Minibinder variants against cytidylate kinase

Target, cytidylate kinase: MNGQNTIINIGRQFGSGGKLIALKISETLGVPVYDNELISKAADESGFSKELFERSDEKRSIFNISSFFGTGRFGGAQNYVGDNELFKIQSEVIRNIAAKGPAIFVGRCSNYILRDSKCLDVFVCAPLEDRVKRVSERLGISPEEARTRIGRQDRTRETYYNFFTFGNWGAASDYDLCIDSSILGIDGTADFIIDFGRKAGLI

Starting minibinder, 82 residues: MKFRVNPEVYEKTEEGLVRVTGFHVYQNIDEKKGNLRVLIFSLEGEIIAVAAVPIKDIVAGPVTVEVKDDDYDVKMIIERIN

Co-folded model of the target and the binder:
């Protein structure tokens, strides 16, 4: 689309430095970074989350009570249950941000959500031992704890992405560029991503 | 076709199993594989459970699915509602 804002979508393995790389690209290009926390905050400020929560919670509560009538102790009927509307709200927030100006998105399936737009889709990886060292140092935890944390976070990211996109998190075919950040370091990787995007006509 | 997913979620703690009263439940259909997929998240954004159930099994009657790991025990009954 002519006049379309510069959009960069960054998926990443936990501990690969993907957020740091996004921040470096942001500094170089003057483009804001949006991560999970900022997307959630923007959703709250838009009012969509409150409307969804009220509608969803009320529906689910009434529906669950009806579903569990006469069975067991109603343990399941008292559980708070959400629905697919939260993903829809976050998707709309991402689309609105991208429509208003240039943006770098970290995670949240933004490459899939914005797939009808011209975007630079990047996946940042690094060898496990490099990620263990980075996470261990950043969090002040043992390498063994870091390895466990990496496994959980990568599984969370993969499960989330695959569930909503029907794609394959981290697979080369889902991205324009997959890059190992340990080779060039944070700054070098960021510079390479910018150069790739410019050469590809995506930035 | 619509499905009702009724999860019971327990968190494993040092003091035993503690009932989780707040979580998000997502479902969608993998039409290629013919599965209903279910994803349960904590309110903090942690994965509680993920499951895939052949739709043909749910059509035949309610299906009980158990998903257990180091942090959570989840039992859900899945049934067709239309």
């Amino acid at each position: 689309m002519n006049g379309q804002n510069t959009i960069i979508n960054i998926g990443r393995q936990f501990g690969s430095g993907g957020k740091l790389i996004a921040l470096k690209i942001s500094e170089t290009l003057g483009v804001p970074v949006y991560d999970n926390e900022l997307i959630s905050k923007a959703a709250d400020e838009s009012g969509f989350s409150k409307e969804l929560f009220e509608r969803s919670d009320e529906k689910r509560s009434i529906f669950n009570i009806s579903s569990f009538f006469g069975t067991g102790r109603f343990g399941g009927a008292q559980n708070y249950v959400g629905d697919n509307e939260l993903f829809k709200i976050q998707s709309e927030v991402i689309r609105n941000i991208a429509a208003k100006g240039p943006a770098i998105f970290v995670g949240r399936c933004s490459n899939y959500i914005l797939r009808d737009s011209k975007c630079l889709d990047v996946f940042v990886c690094a060898p496990l031992e490099d990620r263990v060292k980075r996470v261990s140092e950043r969090l002040g935890i043992s390498p063994e704890e870091a390895r466990t944390r990496i496994g959980r976070q990568d599984r969370t990211r993969e499960t989330y992405y695959n569930f909503f996109t029907f794609g394959n998190w981290g697979a080369a075919s889902d991205y324009d560029l997959c890059i190992d950040s340990s080779i060039l370091g944070i700054d070098g990787t960021a510079d390479f991503i910018i150069d790739f995007g410019r050469k590809a006509g995506l930035i | 076709m619509k499905f009702r997913v009724n999860p019971e979620v327990y968190e494993k703690t040092e003091e035993g199993l503690v009932r989780v009263t707040g979580f998000h439940v997502y479902q969608n259909i993998d039409e290629k594989k013919g599965n209903l997929r279910v994803l349960i998240f904590s309110l903090e954004g942690e994965i509680i459970a993920v499951a895939a159930v052949p739709i043909k099994d749910i059509v035949a009657g309610p299906v009980t699915v158990e998903v257990k790991d180091d942090d959570y025990d989840v039992k859900m009954i899945i049934e067709r509602i239309n």

The site was largely helical. Binder strand 3 ran past target D83, N84 and L86 and, together with strand 4, covered an aromatic patch of target Y160, F163, F164 and F166. A binder loop rested on target T156 and T159.

All structures and binding effects here were computed, not measured. Each mutant was compared with the parent, meaning the best design at that point.

Mutant 1. Relative to the parent, N28->Q/V50->H was predicted to bind worse. On strand 3, N28 had hydrogen-bonded to the backbone of target F163 and lain against F163 and F166, while V50 on strand 5 only grazed target T159. The mutant could not be placed reliably, and the two effects could not be separated.

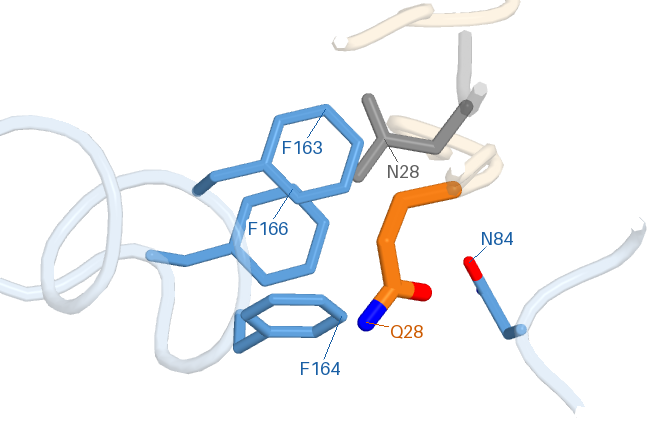
N28->Q near target N84, F163, F164 and F166, with the old side chain gray, the new one orange and target residues blue. The close-ups each come from a single predicted structure, whose polar contacts are dashed; the discussion ignores those that don't recur across predictions.

Mutant 2. R37->V was flagged for a predicted affinity loss. From strand 4, R37 had also bonded to the target F163 backbone and contacted F163 and F166. No dependable pose emerged, but valine has neither the reach of arginine nor its side-chain hydrogen-bond donors.

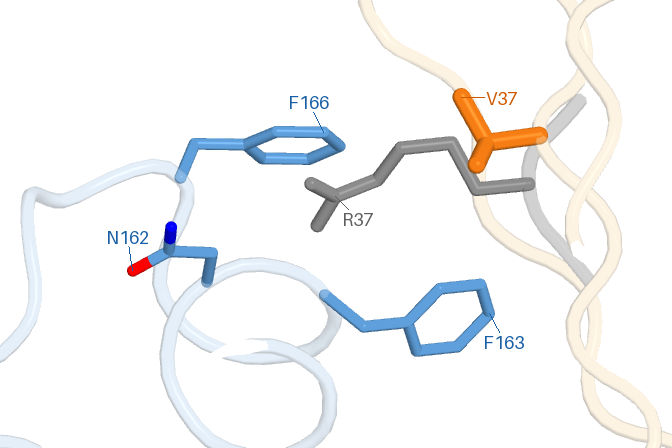
R37->V with target N162, F163 and F166.

Mutant 3. Y26->I/L39->Y, within the binding region, strongly disfavored predicted binding. Y26 on strand 3 had spanned target D83, L86, F163 and F164, and L39 on strand 4 had met target F163. Losing one ring and crowding in another may have spoiled the fit, though the new pose was uncertain.

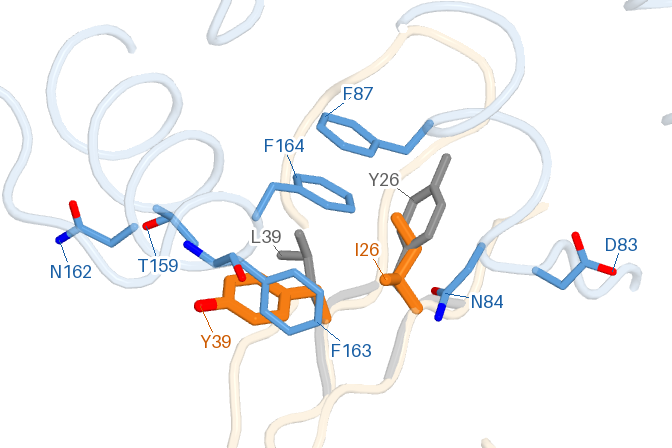
Y26->I/L39->Y laid onto the parent's pose, with target D83, N84, F87, F163 and F164.

Mutant 4. The I47->L/D71->Y variant was expected to bind far more avidly than the parent. Both edits lay in loops. L47 kept the contacts with target T156 and T159 and added R155. Y71 lay against target R152, whereas D71 had had no steady partner. Leucine can pack along an arginine's aliphatic stem and tyrosine against its flat head, but the pose also moved, and neither edit could be credited alone. This became the parent.

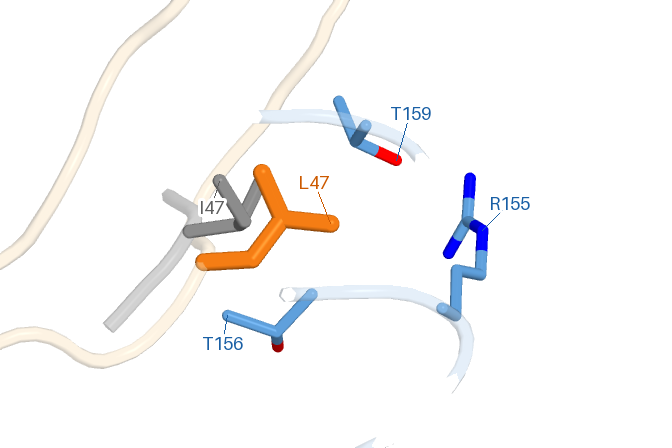
I47->L with target R155, T156 and T159.

Mutant 5. V38->R greatly weakened modelled binding. Both side chains at this strand 4 position only brushed target F163, so direct contacts did not explain the loss. The binder shifted, perhaps because a long, charged residue disturbed its sheet.

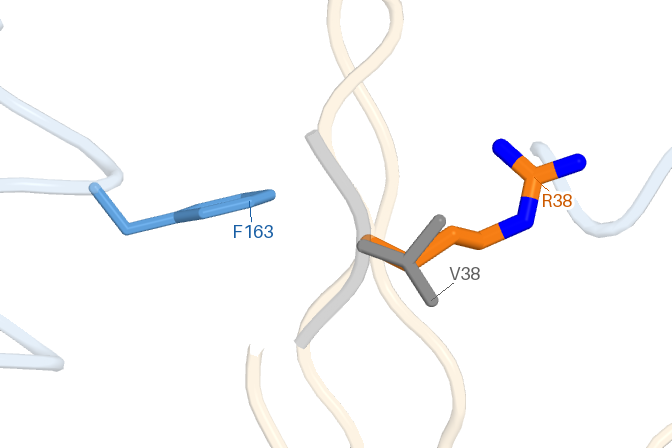
V38->R beside target F163.

Mutant 6. Relative to the parent, N28->Q alone was predicted to bind far worse. Q28 still touched target F163 and F166, but the hydrogen bond to the F163 backbone disappeared and the pose moved. The extra methylene probably carried the amide out of position.

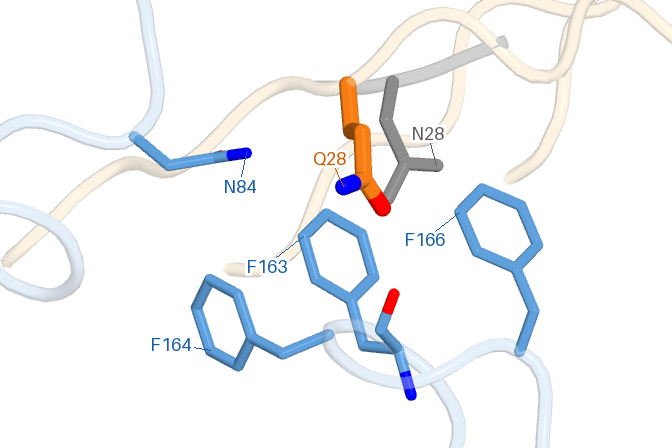
N28->Q with target N84, F163, F164 and F166.

Mutant 7. Q27->P drew a flag for a large computed affinity loss. The backbone of Q27, in strand 3, had hydrogen-bonded to target N84. Proline lacks a backbone NH and fits strands poorly, a plausible cause, although there was no trustworthy pose to inspect.

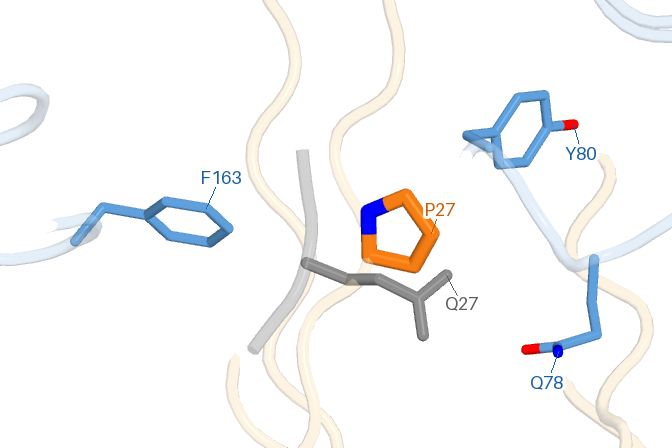
Q27->P with target Q78, Y80 and F163.

Mutant 8. G45->D, in a loop of the binding region, favored predicted binding. Glycine had scarcely reached target T156, whereas aspartate formed a salt bridge with target R108. That charge pairing probably supplied the gain, and D45 was carried forward.

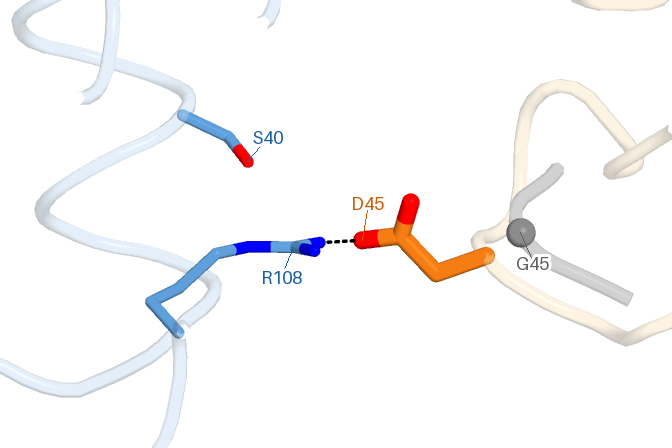
G45->D with target S40 and R108.

Mutant 9. The L39->I variant was expected to bind much less avidly than the parent. L39 had rested on target F163 and F164; I39 met T159 and F163 in a shifted pose. Branching nearer the backbone seemed to suit the aromatic patch poorly, and a new backbone hydrogen bond from binder L47 to target T156 did not compensate.

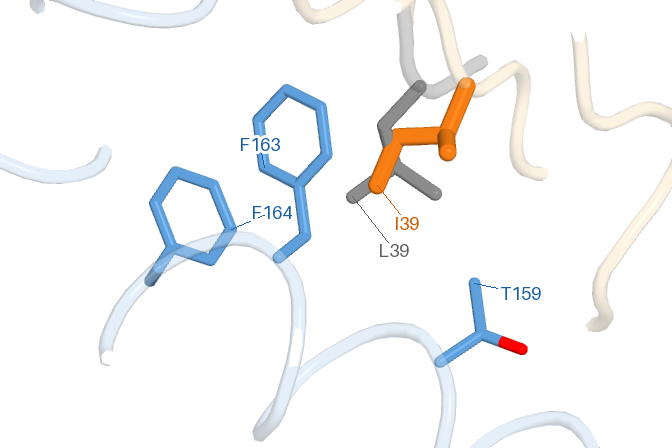
L39->I with target T159, F163 and F164.

Mutant 10. N28->M weakened modelled binding. Methionine added target F164 to the contacts with F163 and F166 but gave up the bond to the F163 backbone. As the binder moved, its L39 lost target F164 and its L47 gained the backbone bond to target T156. Extra nonpolar contact apparently could not replace the asparagine's hydrogen bond.

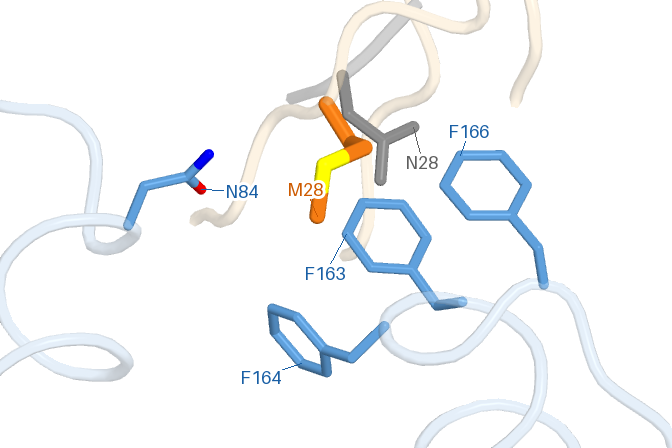
N28->M with target N84, F163, F164 and F166.

Mutant 11. Against the parent, V5->F/V25->R was predicted to bind far worse. V5 on strand 1 had held target Y80 through packing and a backbone hydrogen bond, and the backbone of V25 on strand 3 had bonded to target D83. Either bulkier residue might have disrupted this close approach, but the complex could not be modelled with confidence.

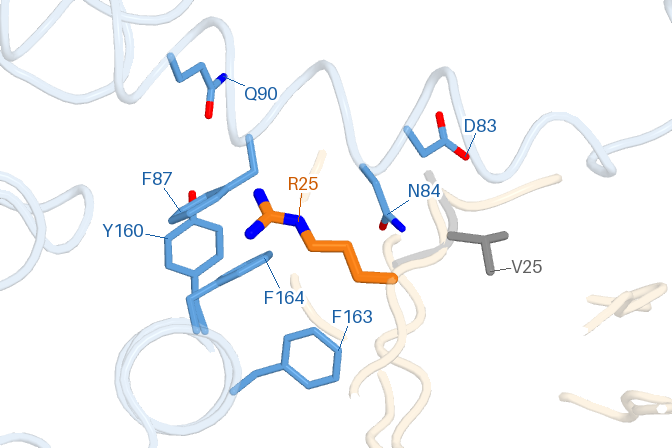
V25->R laid onto the parent's pose, with target D83, N84, F87, Y160 and F164.

Mutant 12. F23->Y was flagged as a possible no-op for predicted affinity. In the parent, this loop residue only skimmed target D83, and tyrosine found no lasting contact in a shifted pose. The added hydroxyl seemed to offer nothing, and F23 stayed.

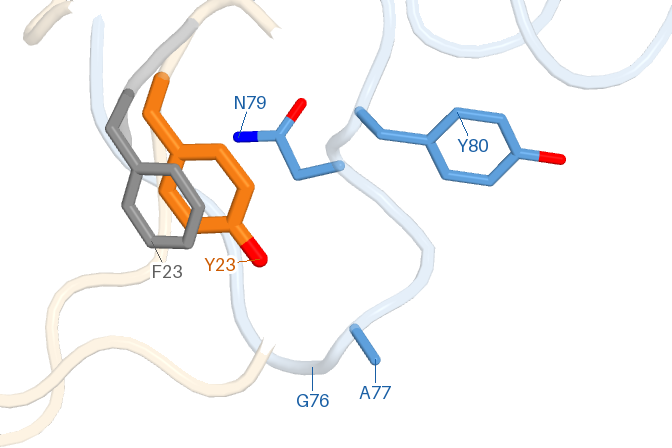
F23->Y with target G76, A77, N79 and Y80.

Mutant 13. N6->T, on strand 1 at the edge of the binding region, had a roughly neutral influence on computed binding. The pose moved and a faint contact with target Y80 vanished, suggesting that it had contributed little. The parent was retained.

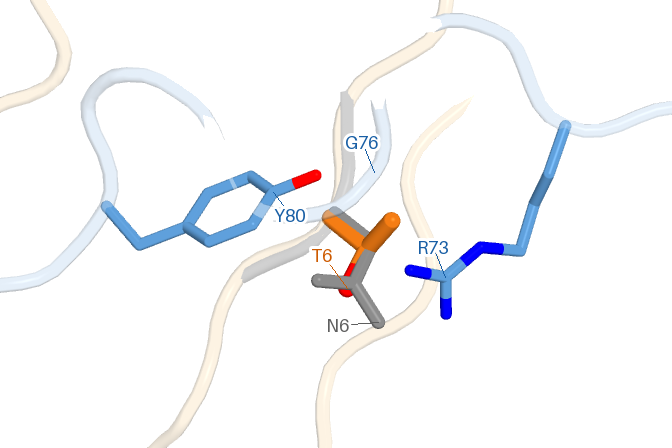
N6->T with the parent laid onto the new pose, near target R73, G76 and Y80.

Mutant 14. The V5->A/I29->N variant was expected to bind far less avidly than the parent. A5 lost both the packing and the backbone bond with target Y80, while position 29 on strand 3 remained marginal to target F166. The binder shifted, and its L39 left target F164. Either the smaller residue at 5 or the polar one at 29 could have unsettled the sheet.

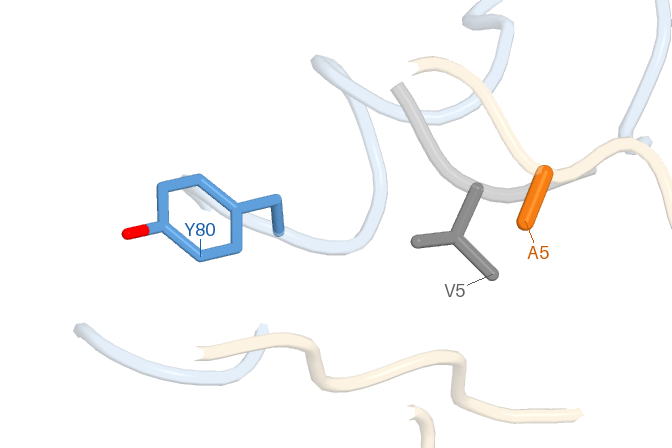
V5->A beside target Y80.

Mutant 15. H24->P sharply weakened predicted binding. In the parent, H24 had hydrogen-bonded to target D83 and leaned on L86. The mutant's placement was unreliable, but proline removed the imidazole and may also have distorted strand 3.

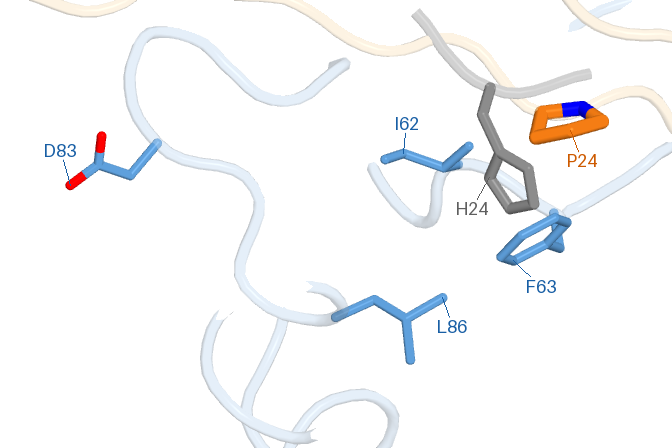
H24->P with target I62, F63, D83 and L86.

Mutant 16. Relative to the parent, now carrying D45, N28->Q was again predicted to bind worse. Glutamine kept the packing against target F163 and F166 but missed the F163 backbone. That loss apparently outweighed a backbone bond gained between binder L47 and target T156.

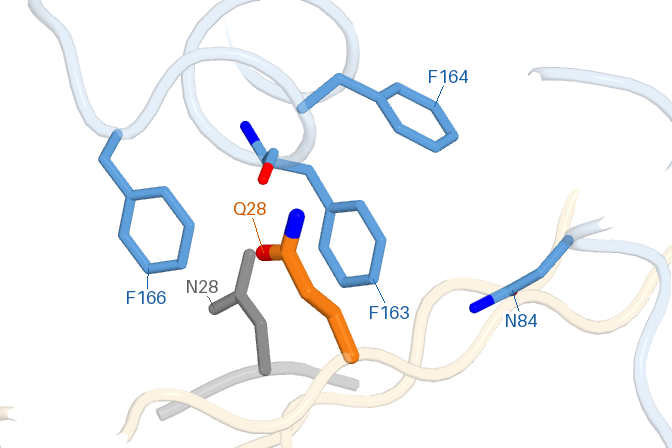
N28->Q among target N84, F163, F164 and F166.

Mutant 17. F41->M was flagged for a predicted affinity gain. F41 on strand 4 had pressed against target T156 and Y160. Methionine touched both only lightly, and binder L47 gained the backbone bond to T156. A slimmer, flexible side chain may have let the neighboring loop settle. This mutant became the parent.

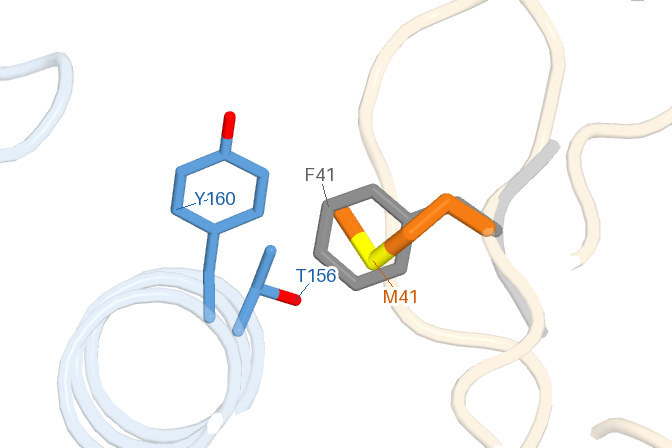
F41->M with target T156 and Y160.

Mutant 18. H24->Y/Y26->V, within the binding region on strand 3, disfavored modelled binding. Y24 kept target L86 but lost the parent's contact with F69; V26 kept target F163 and F164 but traded D83 for N84. In the shifted pose, binder V25 and Q27 lost their backbone bonds to target D83 and N84, and binder L39 left target Y160. The loosened strand probably explained the loss, though neither edit was tested alone.

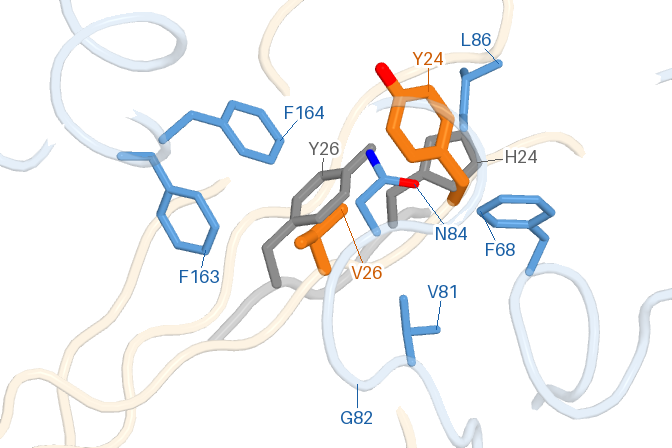
H24->Y/Y26->V with target N84, L86, F163 and F164.

The best design was mutant 17, which carried F41->M/G45->D/I47->L/D71->Y. It had a confidently modelled interface and was predicted to bind far better than the start.

Final sequence: MKFRVNPEVYEKTEEGLVRVTGFHVYQNIDEKKGNLRVLIMSLEDELIAVAAVPIKDIVAGPVTVEVKDDYYDVKMIIERIN

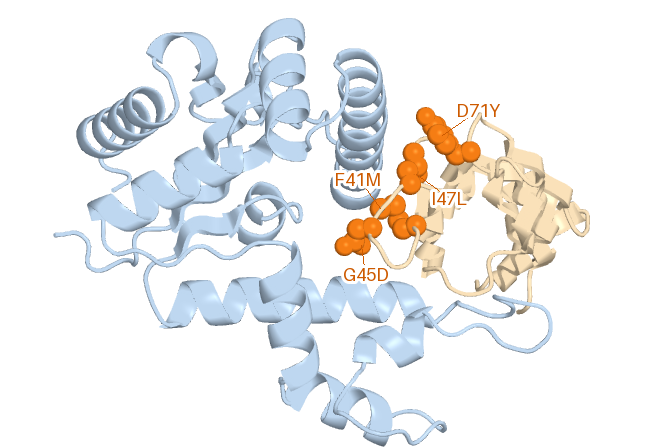
The final complex, with the target pale blue, the binder pale orange and side chains that differ from the start as orange spheres.

For this target, the predictions favored an intact binder strand 3, with the V25 and Q27 backbones bonded to target D83 and N84, and H24 against target F69 and L86. Target F163 was the hub. It was best served by a short amide at binder position 28 and a long donor at 37, both bonding to its backbone, with leucine at 39 packed against it. Binder Y26 covered the same patch, though its contribution was never isolated.

Around that core, the predictions favored an acid at binder position 45 facing target R108, flexible methionine at 41, and L47 and Y71, tested only together, along the target helix from R152 to T159. They disfavored proline in strand 3, longer side chains at 28, beta-branched ones at 37 or 39, arginine at 38, and the paired edits that replaced V5 or Y26. Conservative edits at peripheral binder positions 6 and 23 made little predicted difference.